# Tuning a minibinder against holo-[acyl-carrier-protein] synthase

The binder covers a largely helical surface of bacterial holo-[acyl-carrier-protein] synthase, where aromatic and charged side chains lie beside a loop.

Target sequence: MPARHNLTNMKPPAAAVRMGTDLARVQVVEDALRHFGMRYLQRIYTEREIAYCGSSPAEMPRRLAARFAAKEACIKVLRPAQRWLDWRSIEVVRQPAGWVGLALHGPARALARRERIAQLSLSLSHEDDYAIAVVAAMVEAGHPSHRPPRKLH

Starting 65-residue minibinder: MNFYERVIKKLAKELGLYGEDFEEFAKYMSLFVKLMKKQNPSEEEAEKVMKEFAKDVKEEIEEKR

In silico complex, binder last:
């Protein structure tokens, strides 16, 4: 529905949806654990993520692969252009009811604010050698984002 | 030799890593690059990040000896 309000109290246009998805191979994580150990993973994962994933050694590679996919899917939503985002700035957190969500820190949180990301949702799955993550975001049209640029012509 | 391979060799030389230390360094860096490339960073940004990681890898190699 087009906005029919806001002739006296301007409101932004309706929110847009962004989607990101990523697949990660479990074998890549298994190889990294075997050859390089936990210190290598500390460059990618937060301590809280490592603690949860490692609470079940048999499941650890799958859990880590799913979380890597989540970080990559989230990066596709944040659209950092050609800037690097530290994977640890995007943290998969467990919710009390057993599902997962995303916590953004540092540069990822700053970017989400600039991009007007109002809400993030995460879903994870894994089967065999693959893990998949889907991230959905509500993006609010900010005040300046719907004004035409004055100097692009 | 591609951009990433050139940077790995450049960083190893700057850090004084030769022989077996170079081989282990290259393995670490190659895996990191494989993952980092998924974000499609610019070459300038990629090299900046690789320099930071290379220091950690050097420390890891030296601690294992």
């Amino acid at each position: 529905m087009p906005a029919r309000h806001n002739l006296t109290n301007m409101k932004p246009p309706a929110a847009a949806v962004r989607m990101g998805t990523d697949l990660a191979r479990v074998q890549v994580v298994e190889d990294a654990l075997r050859h390089f150990g936990m210190r290598y993973l500390q460059r990618i994962y937060t301590e809280r993520e490592i603690a949860y994933c490692g609470s079940s050694p048999a499941e650890m590679p799958r859990r880590l692969a799913a979380r890597f996919a989540a970080k990559e899917a989230c990066i596709k939503v944040l659209r950092p252009a050609q800037r690097w985002l530290d994977w640890r700035s995007i943290e998969v957190v467990r919710q009390p009811a057993g599902w997962v969500g995303l916590a953004l820190h540092g540069p990822a949180r700053a970017l989400a604010r600039r991009e007007r990301i109002a809400q993030l949702s995460l879903s994870l799955s894994h089967e065999d050698d693959y893990a998949i993550a889907v991230v959905a975001a509500m993006v609010e049209a900010g005040h300046p984002s719907h004004r035409p640029p004055r100097k692009l012509h | 030799m591609n951009f990433y391979e050139r940077v790995i060799k450049k960083l190893a030389k700057e850090l004084g890593l030769y022989g077996e230390d170079f081989e282990e360094f290259a393995k670490y860096m190659s895996l990191f690059v494989k993952l980092m490339k998924k974000q499609n960073p610019s070459e300038e940004e990629a090299e900046k990040v690789m320099k930071e990681f290379a220091k950690d890898v050097k420390e890891e190699i030296e601690e294992k000896r």

All structures and binding outcomes here are predictions, with no measured affinities behind them. Each step mutates the parent sequence, meaning the best design so far. Residues belong to the binder unless identified as the target's.

## Step 1: F32L/E45Q

Q: In helix 2, F32 touches target Y40 and W87; in helix 3, E45 touches target R83 and W84. What does F32L/E45Q do?

A: Predicted binding is about the same, and the parent sequence stays. L32 keeps only target Y40, while Q45 hydrogen-bonds to the target W84 backbone. Gains may offset losses.

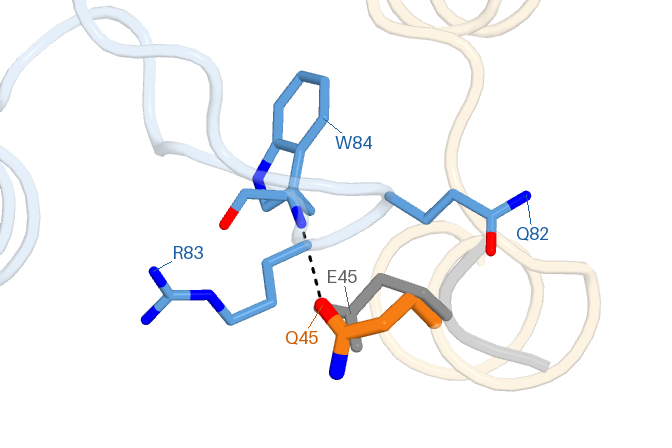
E45Q (old side chain gray, new orange) beside target Q82, R83 and W84 (blue). These views use one predicted model apiece and draw its polar contacts as dashes; the discussion ignores those that don't recur across predictions.

## Step 2: F32A/K38Y

Q: F32 meets target Y40 and W87, while K38 in helix 2 salt-bridges target D22 and touches target F68 and E72. How does F32A/K38Y fare?

A: It comes out far behind in the prediction. A32 retains only target Y40, and Y38 only target E72. Lost packing and charge pairing probably both matter.

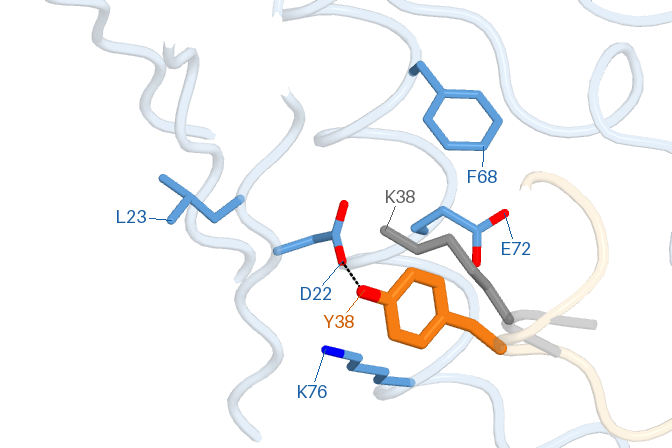
K38Y with target D22, F68 and E72.

## Step 3: L35N/Q39S

Q: In helix 2, L35 contacts target F68 and W87, and Q39 contacts the target's I75, W84 and L85 backbone. What follows from L35N/Q39S?

A: Predicted binding is much weaker. No reliable bound arrangement emerges, perhaps because small polar side chains cannot cover this hydrophobic patch.

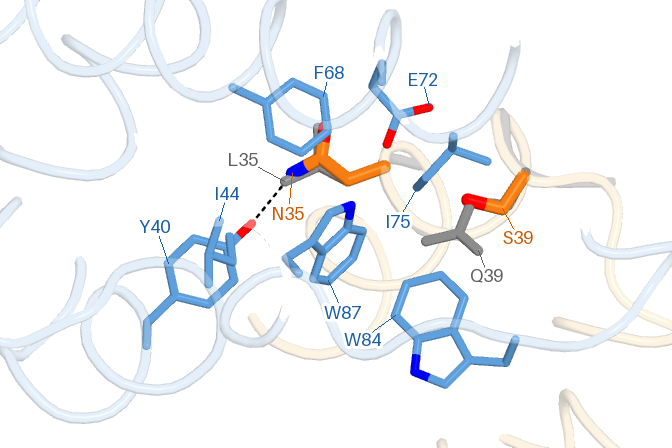
L35N/Q39S with target F68, I75, W84 and W87.

## Step 4: K34V/E45I

Q: K34 in helix 2 has no lasting target contact, while E45 lies against target R83 and W84. What about K34V/E45I?

A: The pair is expected to hurt. V34 remains unengaged, I45 touches only target W84, and S42 loses its backbone hydrogen bond to target Q82. This target loop may prefer a polar neighbor.

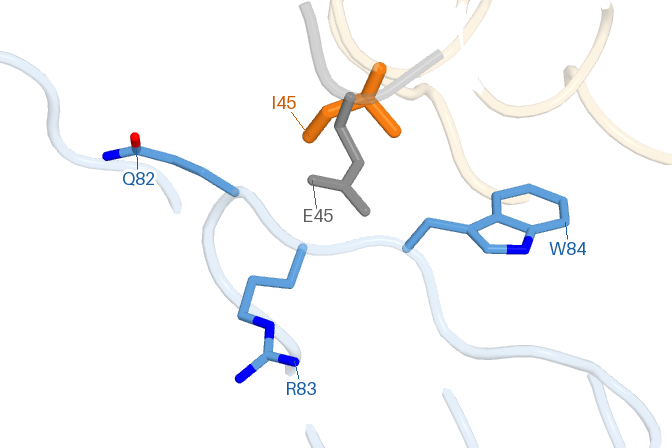
E45I with target Q82, R83 and W84.

## Step 5: L35K/N40L

Q: L35 rests on target F68 and W87, and loop residue N40 grazes target Q82. How does L35K/N40L compare?

A: The modelled interface deteriorates. L40 stays peripheral and K35 adds target Y40 and I44, but F32 loses its backbone hydrogen bond to target Y40. Burying a charge likely outweighs the added contact.

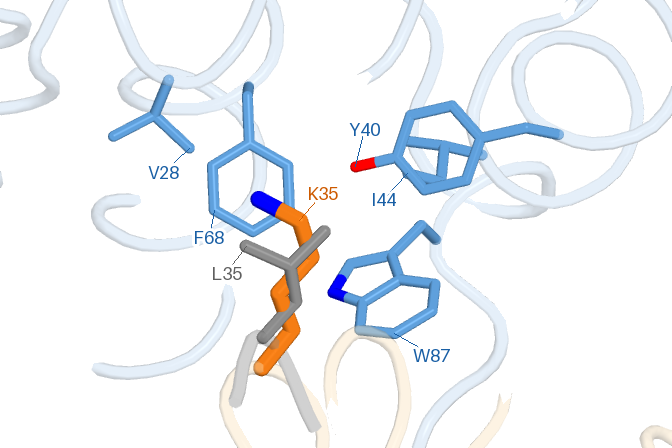
L35K with target Y40, I44, F68 and W87.

## Step 6: L31E/E45D

Q: L31 in helix 2 touches target A32, F36 and Y40; E45 touches target R83 and W84. What does L31E/E45D bring?

A: Predicted binding is stronger, and this becomes the parent sequence. E31 touches only target F36, while D45 adds a salt bridge to target R83 and a hydrogen bond to the target W84 backbone. The shorter acid may fit this loop better, though neither mutation is tested alone.

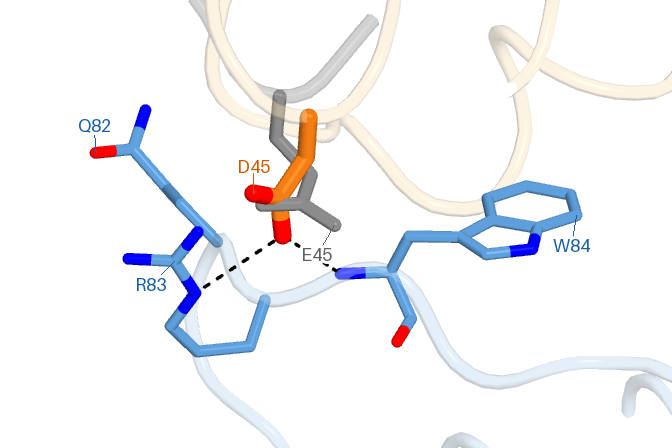
E45D with target Q82, R83 and W84.

## Step 7: E31M/P41Q

Q: E31 contacts target F36, and loop residue P41 contacts target W84. What happens with E31M/P41Q?

A: The pair is predicted to weaken binding greatly. M31 adds target D31 and A32; Q41 keeps target W84, but D45 stops packing against it. Losing proline's rigidity may loosen the binder's loop.

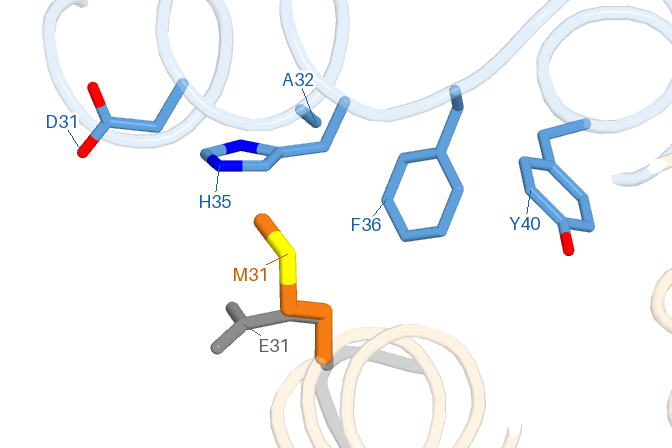
E31M with target D31, A32 and F36.

## Step 8: D45S/E59R

Q: In helix 3, D45 salt-bridges target R83, and E59 salt-bridges target R39. Where does D45S/E59R land?

A: It comes out behind in the prediction. S45 keeps only the hydrogen bond to target W84, and R59 has no stable partner. Removing acids beside target arginines is the likely cost.

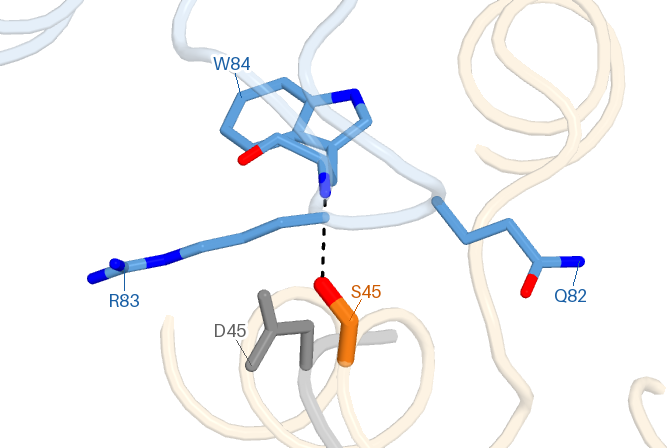
D45S with target Q82, R83 and W84.

## Step 9: Y28T/K38H

Q: Y28 in helix 2 touches target F36, while K38 engages target D22, F68 and E72. What does Y28T/K38H do?

A: Predicted binding is weaker. T28 still meets target F36, but H38 keeps only target E72. As with tyrosine here, the missing salt bridge may contribute.

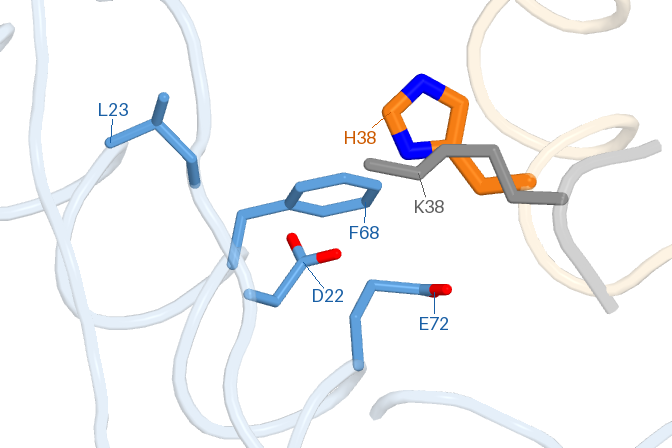
K38H with target D22, F68 and E72.

## Step 10: Y28F/E60A

Q: Y28 leans on target F36, and E60 in helix 3 salt-bridges target R39. How does Y28F/E60A fare?

A: These mutations are expected to hurt. F28 adds target H35, but A60 disengages and E31 loses target F36. The broken charge pair is a plausible cause.

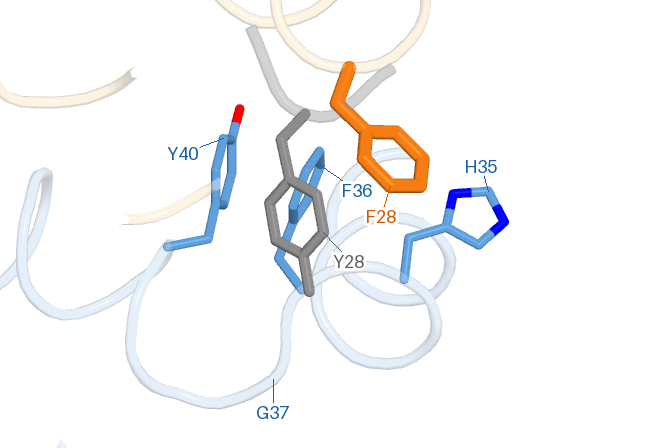
Y28F with target H35, F36 and Y40.

## Step 11: Y28W/F53E

Q: Y28 touches target F36, and F53 in helix 3 touches target Y40 and R43. What follows from Y28W/F53E?

A: The modelled interface improves, making this the parent sequence. W28 spans target F36, R39, Y40 and R43, while E53 salt-bridges target R43. Together they apparently outweigh the salt bridges lost by D56 and E59.

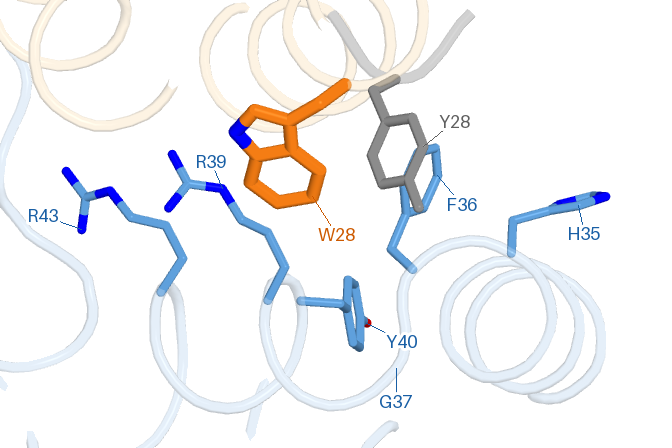
Y28W with target F36, R39, Y40 and R43.

## Step 12: E31I/V49M

Q: E31 meets target F36, and V49 in helix 3 meets target W84. What about E31I/V49M?

A: Predicted binding is much weaker. Both positions keep their partners, but F32 loses target W84, L35 loses target Y40, and K27 loses target H35. The new shapes may disturb neighboring packing.

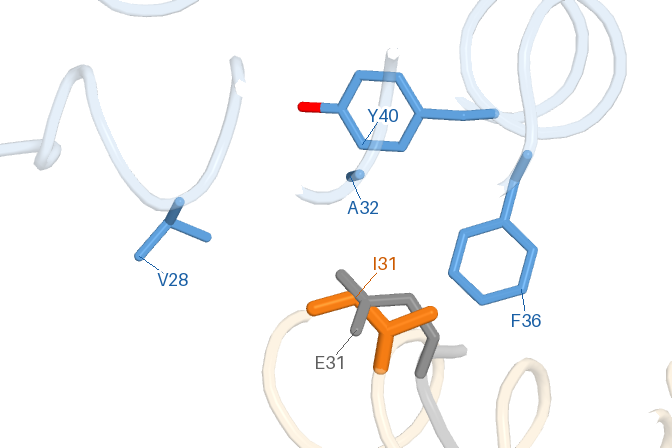
E31I with target A32, F36 and Y40.

## Step 13: W28K/L35F

Q: W28 covers target F36, R39, Y40 and R43; L35 contacts target Y40, F68 and W87. How does W28K/L35F compare?

A: It falls far behind in the prediction. The binder cannot be placed with confidence, so no contacts are available to explain why.

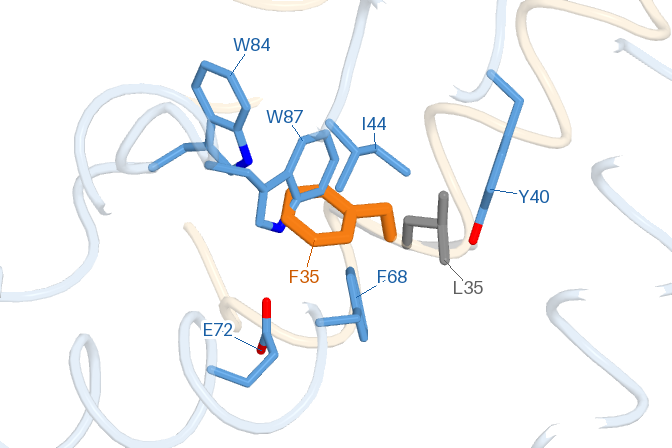
L35F, overlaid on the parent sequence's pose, with target Y40, F68 and W87.

## Step 14: W28K/F32W

Q: W28 lies across target F36, R39, Y40 and R43, while F32 touches target R43, W84 and W87. What does W28K/F32W do?

A: The modelled interface deteriorates sharply. K28 retains only target F36, and W32 meets target Y40 and W87. Lysine probably cannot replace a broad ring beside arginines.

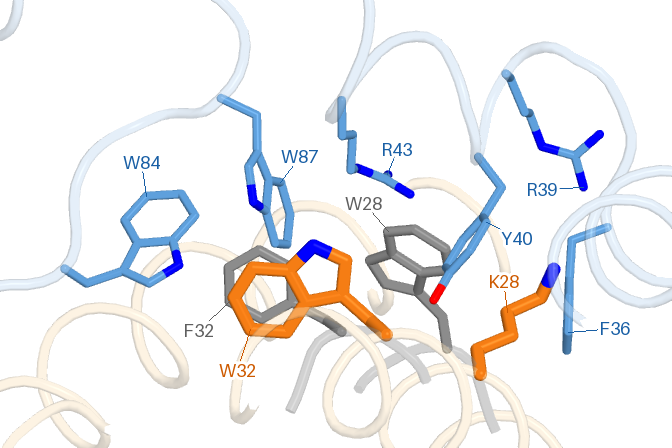
W28K/F32W with target F36, Y40, R43 and W87.

## Step 15: W28K/S42N

Q: W28 spans target F36, R39, Y40 and R43, and loop residue S42 shares a backbone hydrogen bond with target Q82. What happens with W28K/S42N?

A: The pair is expected to hurt badly. N42 keeps that bond and adds another to target Q82, but K28 again holds only target F36. Recurring losses implicate W28K, although it is never isolated.

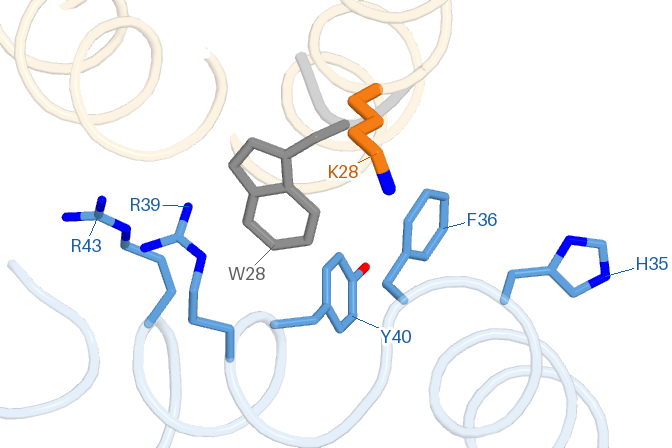
W28K with target F36, R39, Y40 and R43.

## Step 16: L35F/M36I

Q: L35 contacts target Y40, F68 and W87, and its helix neighbor M36 contacts target W84. Where does L35F/M36I land?

A: Predicted binding is far weaker. F35 adds target I44, but I36 only brushes target W84 and W87, and F32 loses target W84. The ring may crowd the interface, while isoleucine lacks methionine's reach.

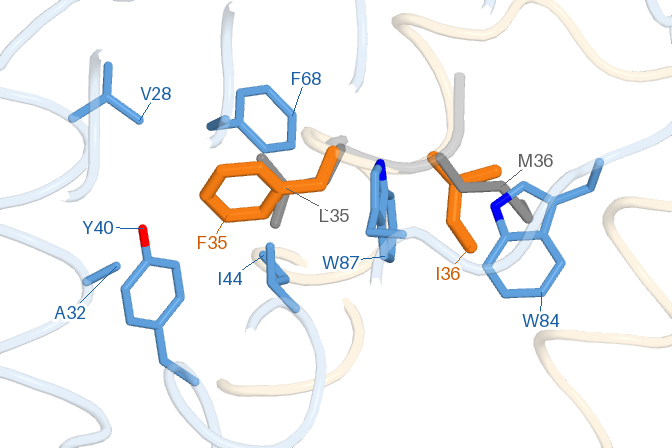
L35F/M36I with target I44, F68, W84 and W87.

## L31E/E45D/Y28W/F53E

The best design comes from step 11, carries these four mutations, and is far ahead of the start in the prediction.

Final sequence: MNFYERVIKKLAKELGLYGEDFEEFAKWMSEFVKLMKKQNPSEEDAEKVMKEEAKDVKEEIEEKR

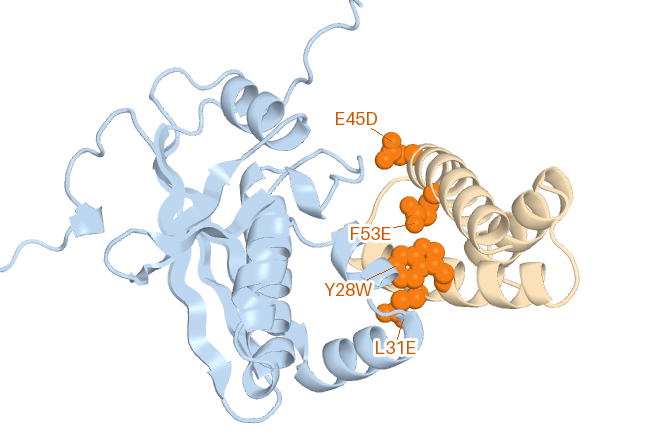
The final complex, with the target pale blue, the binder pale orange and the mutated side chains as orange spheres.

## What this target wants

The predictions favor a hydrophobic center on binder helix 2: tryptophan at 28 across target F36, R39, Y40 and R43, phenylalanine or possibly leucine at 32, and leucine at 35 against target F68 and W87. M36, P41 and V49 surround target W84.

Around this center, they favor matched polar partners: K38 for target D22, Q39 for the target L85 backbone, D45 for the loop at target R83 and W84, E53 for target R43, and E60 for target R39.

Designs fare worse in the predictions with lysine at 28, polar or aromatic residues at 35, rings at 38, hydrophobic replacements for E31, or acids removed beside the target's arginines. Because mutations come in pairs, each single-position preference remains an inference.